Designing a minibinder for 6-carboxy-5,6,7,8-tetrahydropterin synthase

The starting design is a 63-residue minibinder, two helices joined by a loop, that lies against 6-carboxy-5,6,7,8-tetrahydropterin synthase from Pseudonocardiaceae. All structures and binding effects here are model predictions, not experimental findings.

Target sequence: MPHKITVEHSFESGHRLPHLGGKCVNLHGHSWSTAVTVSAPELSPEVTVVEFGALKVGLRRWIDEHLDHATMLGARDRLIEPLIAEGSRVFCFGVERPADVAEHFGQGLPWPTVEAVAVLLGRVAESVLAGLPRSDGARVERVLVRETRLNTAVYEPSVPR

Starting binder: NKKEKKMKELKEAFEEALEELIKAFEKYMKTGFTDEELYKEYKKKAEEARMARVFVVAEAFNQ

The binder's first helix rests on target A99, V101 and A102. Its loop sets F33 among target G58, W62, F105 and V128, and its second helix runs from target R61 and H66 to the stretch between E81 and R89. Swaps always refer to binder residues.

Mutant 1. Q: A58, in the second helix, packs against target A85. Is the binder improved by A58R? A: It appears so in the prediction, and this becomes the running best. Arginine keeps the packing and adds a hydrogen bond to the backbone of target A85, which probably outweighs the lost contact between binder V54 and target G87.

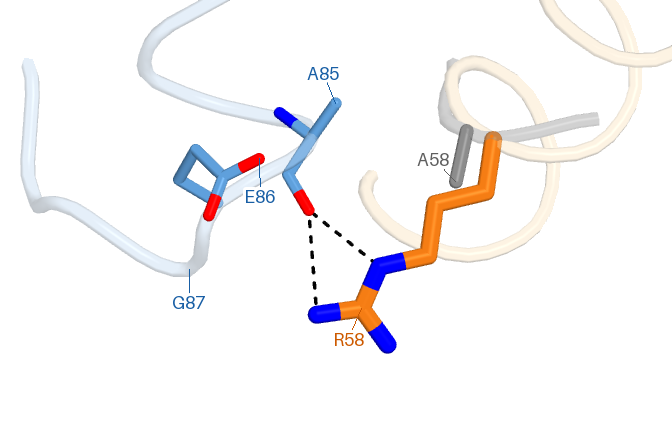
A58R beside target A85, E86 and G87, with the old side chain gray, the new one orange and target residues blue. Only one of the repeated predictions is pictured each time, with dashes for its possible hydrogen bonds; only those that persist from model to model count as bonds in the text.

Mutant 2. Q: M29, K30 and K43 only graze the target, and A60 has no steady contact. Is binding diminished by M29E, K30R, K43R and A60K together? A: No, predicted binding is enhanced, and all four carry forward. E29 hydrogen-bonds to target S127, R43 and K60 form salt bridges with target E65 and E81 respectively, and R30 stays peripheral. The new polar pairings plausibly help, though no single swap can take the credit.

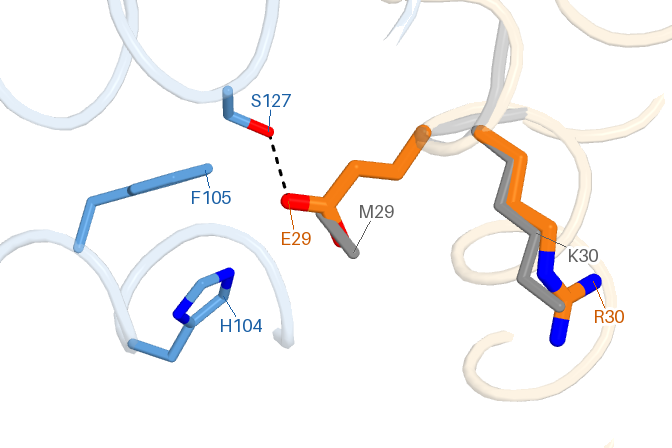
M29E and K30R, with target H104, F105 and S127.

Mutant 3. Q: F14 packs on target A99, L21 on V101, F33 around W62 and R58 on A85. Do F14V, L21A, F33M and R58K reduce affinity? A: Yes, predicted affinity decreases, so the running best stands. V14 loses steady contact, A21 and K58 hardly reach their partners, and M33 no longer meets target G58. The combined loss of packing and of R58's hydrogen bond is the likely cost.

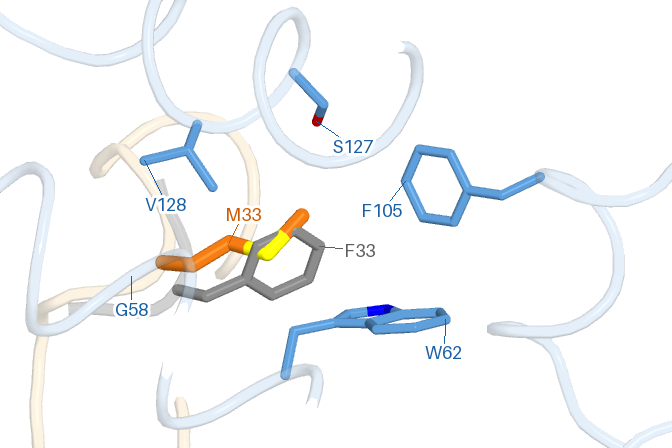
F33M among target G58, W62, F105, S127 and V128.

Mutant 4. Q: F14, in the first helix, rests on target A99. If only improvements are worth keeping, does F14W qualify? A: It doesn't; predicted binding is about flat. Tryptophan only brushes target A99, and binder R53 loses its contact there, so the larger ring seems to add nothing.

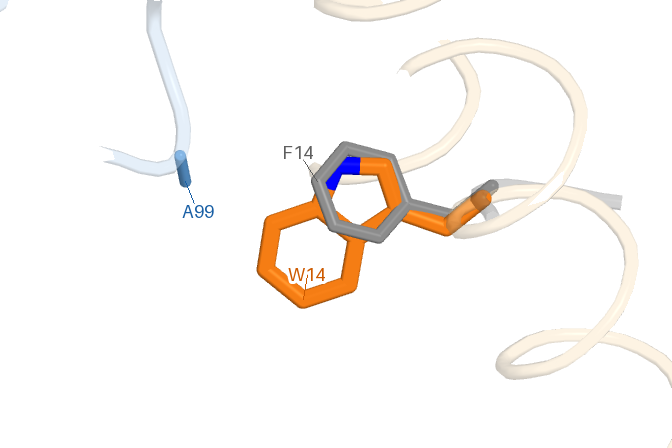
F14W beside target A99.

Mutant 5. Q: F33 nestles against target W62 and F105, D35 grazes target R61, and E36 and R43 form salt bridges with target R61 and E65. If the running best acquires F33I, D35T, E36F and R43E, which way does binding move? A: Sharply downward in the prediction, and the mutant is set aside. It has no reliable modelled placement, so its contacts are unknown. Losing an aromatic ring and both charge pairings, with glutamate now near target E65, could explain this.

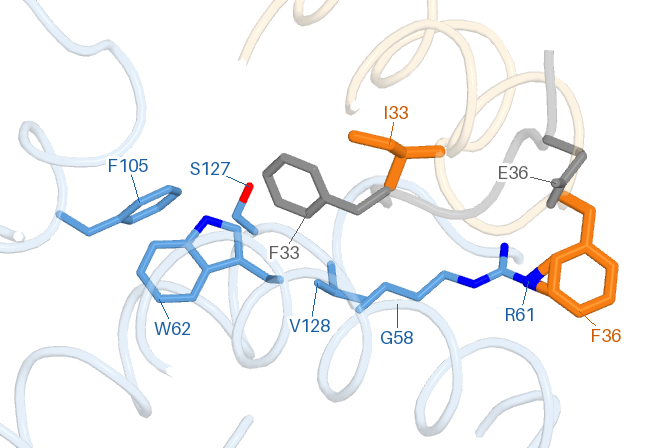
F33I and E36F, with target G58, R61, W62, F105, S127 and V128.

Mutant 6. Q: In the first helix, L18 skims target P98, A99 and V101, while L21 packs on V101. Is the mutant with L18F and L21E a tighter or looser binder than the running best? A: Tighter, as modelled, and both swaps carry forward. F18 packs on target A99, D100 and V101. E21 keeps the V101 packing and hydrogen-bonds to its backbone, despite the like charge of target D100 nearby. Fuller coverage of this stretch may outweigh the loss of binder Y42's hydrogen bond to target H66.

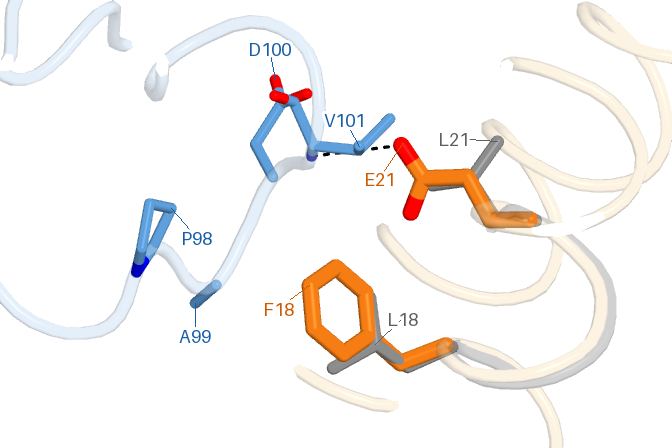
L18F and L21E against target P98, A99, D100 and V101.

Mutant 7. Q: E21 hydrogen-bonds to the backbone of target V101, and E29 to target S127. Is the binder improved by E21K and E29V? A: It appears not; predicted binding worsens greatly, and both are dropped. K21 gains a salt bridge with target D100, but both hydrogen bonds go, and binder F14, F25 and R53 lose packing on target A99 or A102. The new charge pair may come at the price of the helix's fit.

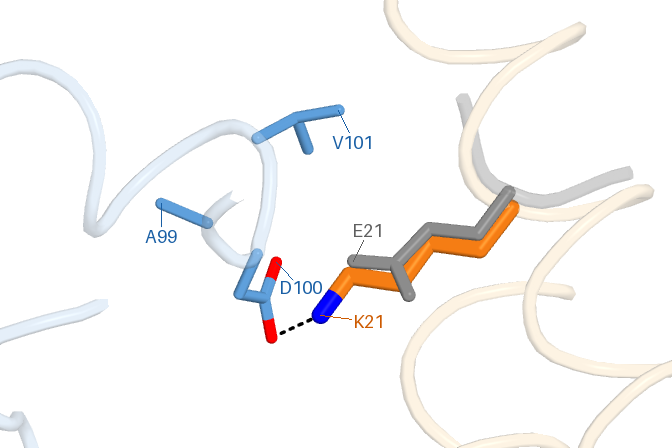
E21K near target A99, D100 and V101.

Mutant 8. Q: F25, in the first helix, lies on target V101 and A102. Is binding diminished by F25L? A: Yes, predicted binding is greatly diminished, so F25 stays. Leucine packs only on target V101, binder E21 and E29 lose their hydrogen bonds, and binder F33 comes away from target W62. The broad ring probably seats both the helix and the adjoining loop.

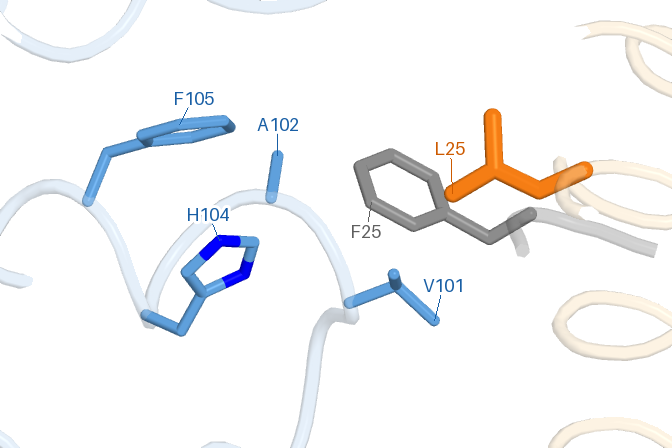
F25L with target V101, A102, H104 and F105.

Mutant 9. Q: R30, late in the first helix, grazes target G131. Does R30H reduce affinity? A: No, predicted affinity holds about steady, and the running best stands. Histidine is just as marginal, and binder E47's salt bridge with target R89 disappears at no evident cost.

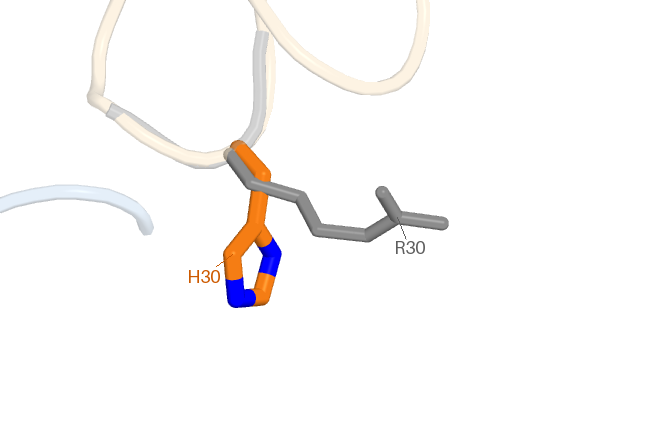
R30H, with no target residue close enough to draw.

Mutant 10. Q: R30 has only that glancing contact with target G131. Does R30K qualify as an improvement? A: It doesn't; predicted binding is essentially flat. Lysine keeps the charge and the faint contact, suggesting that this position is too peripheral to matter much.

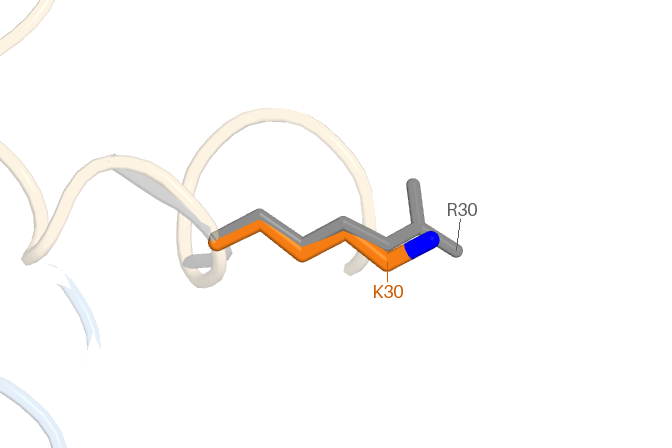
R30K, with no target residue within drawing range.

Mutant 11. Q: F18 covers target A99 to V101, and E21 bonds to the V101 backbone. If the running best acquires F18V and E21A, which way does binding move? A: Probably nowhere; the prediction is about level, and neither is kept. Both smaller residues barely reach the target. Relief of the repulsion from target D100 might offset that, but the contacts do not really explain the result.

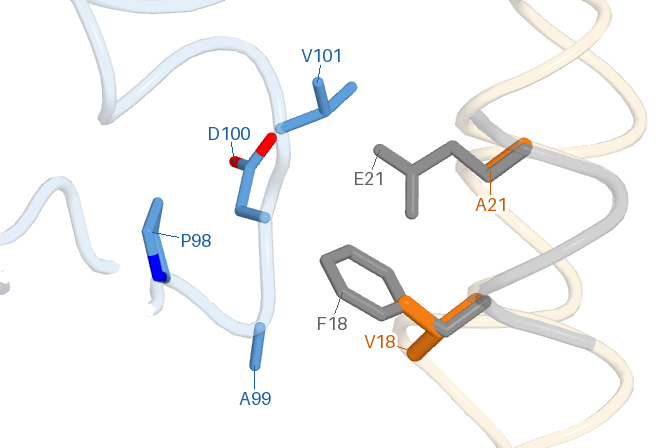
F18V and E21A near target P98, A99, D100 and V101.

Mutant 12. Q: E21 and E29 hydrogen-bond to target V101 and S127. Is the mutant with E21A and E29K tighter or looser? A: Neither; predicted affinity roughly matches the running best, which stays. Both bonds vanish, while binder Y42 gains a hydrogen bond to target H66 and packing on V101. Losing those two bonds therefore seems insufficient to explain mutant 7.

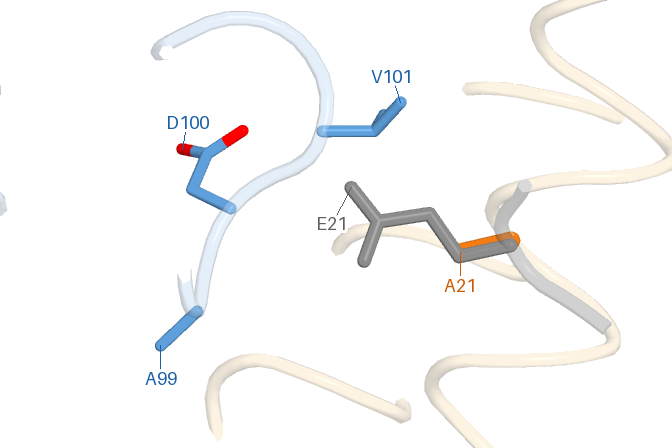
E21A beside target A99, D100 and V101.

Mutant 13. Q: In the second helix, V54 grazes target I84 and A85, and K60 pairs with target E81. Is the binder improved by V54Q and K60N? A: It appears not; predicted binding hardly changes. Q54 packs on target A85 and bonds to its backbone, but N60 gives up the salt bridge, and binder E47 and R50 lose bonds to target R89 and G87. Gains and losses may cancel.

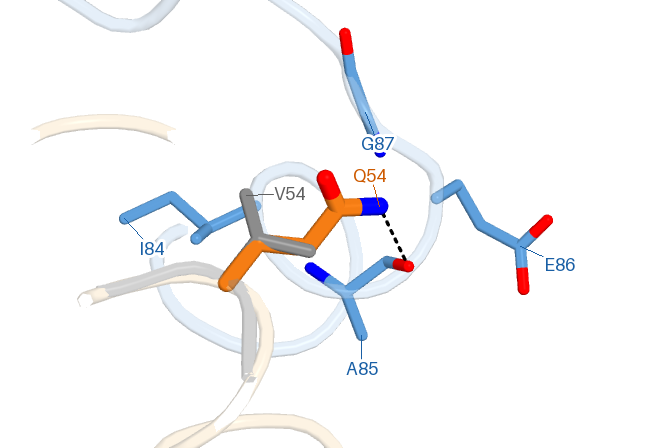
V54Q with target I84, A85, E86 and G87.

Mutant 14. Q: F18 packs on target A99 to V101, Y39 meets R61 and E65, R53 lies on I84 and A99, and K60 pairs with E81. Is binding diminished by F18W, Y39E, R53K and K60H? A: Yes, predicted binding falls steeply, and all are dropped. W18 bonds to the backbone of target P98 and A99, and E39 forms a salt bridge with target R61. However, W18 no longer packs on target D100 or V101, K53 and H60 scarcely touch, and binder E21 loses its hydrogen bond. The new bonds apparently cannot repay the combined losses.

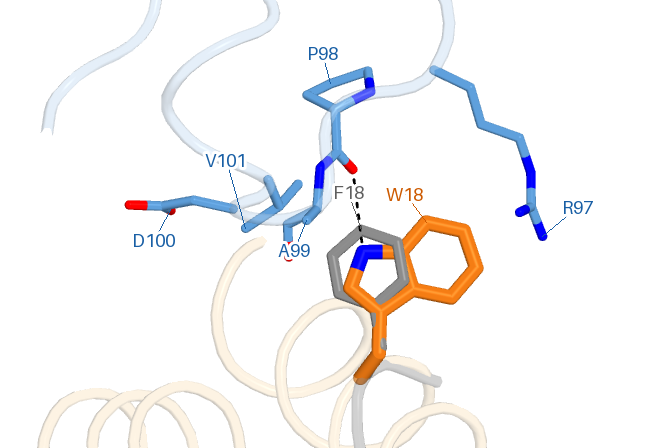
F18W against target R97, P98, A99, D100 and V101.

Mutant 15. Q: In the running best, R43 packs on target E65. Does R43Y reduce affinity? A: No, predicted affinity stays about the same, and R43 remains. Tyrosine packs there too, so a positive charge seems unnecessary at this position.

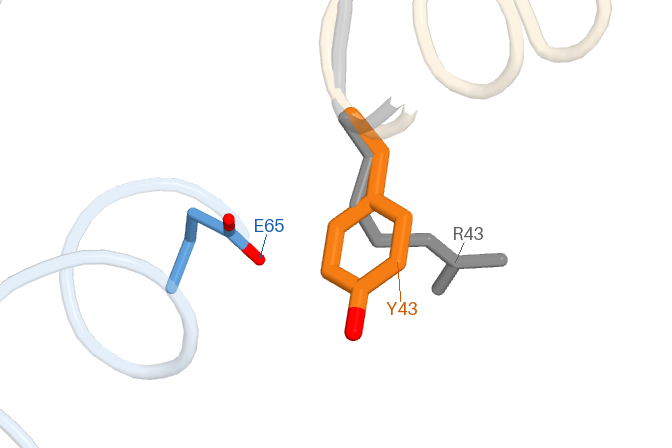
R43Y beside target E65.

Mutant 16. Q: Y42, in the second helix, packs on target H66. Does Y42S qualify as an improvement? A: It doesn't; predicted binding drops sharply, and the mutant cannot be placed on the target with confidence. Serine keeps a hydroxyl but lacks the ring's bulk and reach. The ring is probably what matters, since mutant 6 improved without Y42's hydrogen bond.

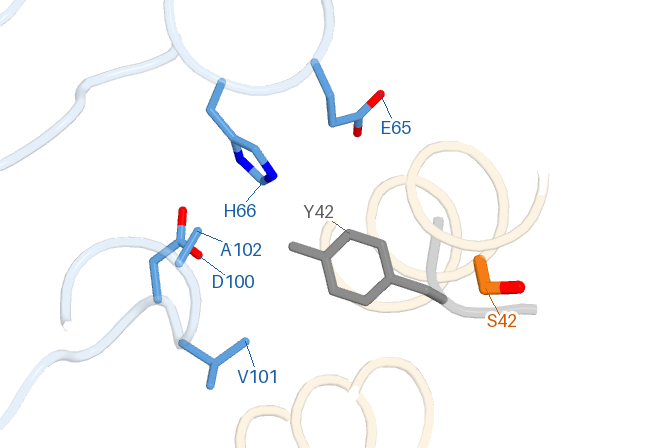
Y42S laid onto the earlier design's pose, with target E65, H66, D100, V101 and A102.

Mutant 17. Q: E21 and I22 contact target V101, while E36 and E47 form salt bridges with target R61 and R89. If the running best acquires E21D, I22E, E36I and E47I, which way does binding move? A: Far downward in the prediction, so none is kept. D21 hardly reaches target V101, E22 puts a charge against that nonpolar residue, and both salt bridges go. The poorly matched E22 and lost pairing with target R61 are plausible causes, though neither is isolated.

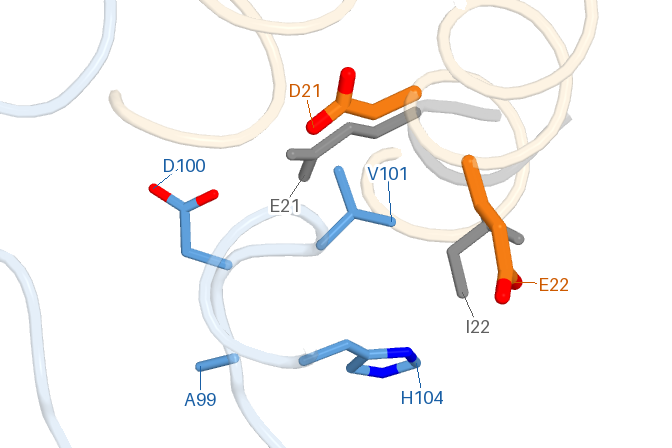
E21D and I22E near target A99, D100, V101 and H104.

The best design overall is mutant 6, which carries L18F, L21E, M29E, K30R, K43R, A58R and A60K. It has a confidently modelled interface and is predicted to bind far better than the start.

Final binder: NKKEKKMKELKEAFEEAFEEEIKAFEKYERTGFTDEELYKEYRKKAEEARMARVFVVREKFNQ

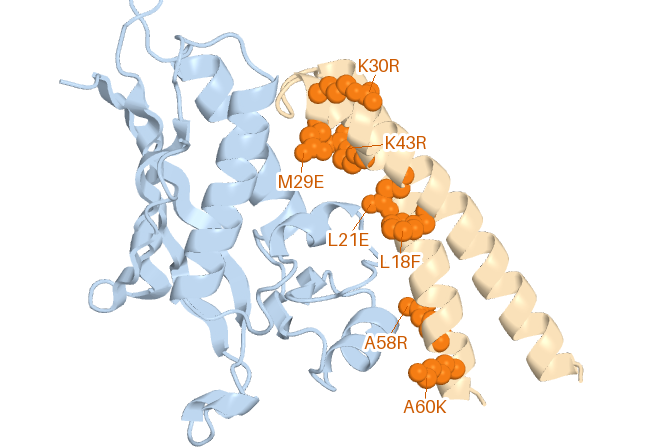
The final complex, with the target pale blue, the binder pale orange and side chains that differ from the start as orange spheres.

The predictions favor aromatic rings at binder F25, over target V101 and A102, and at binder Y42, against target H66; shrinking either alone is very costly. They also favor arginine at binder position 58, reaching the backbone of target A85. With weaker support, from grouped swaps, they favor F33 against target W62 and F105, nonpolar I22 on target V101, acidic E36 beside target R61, and R53 on target I84 and A99.

Binder position 30 is permissive, 43 accepts tyrosine, and the contacts of F18, E21, E29 and K60 can be given up in some combinations. The predictions argue against trimming the key rings, or accepting a new salt bridge at the expense of the packing around it.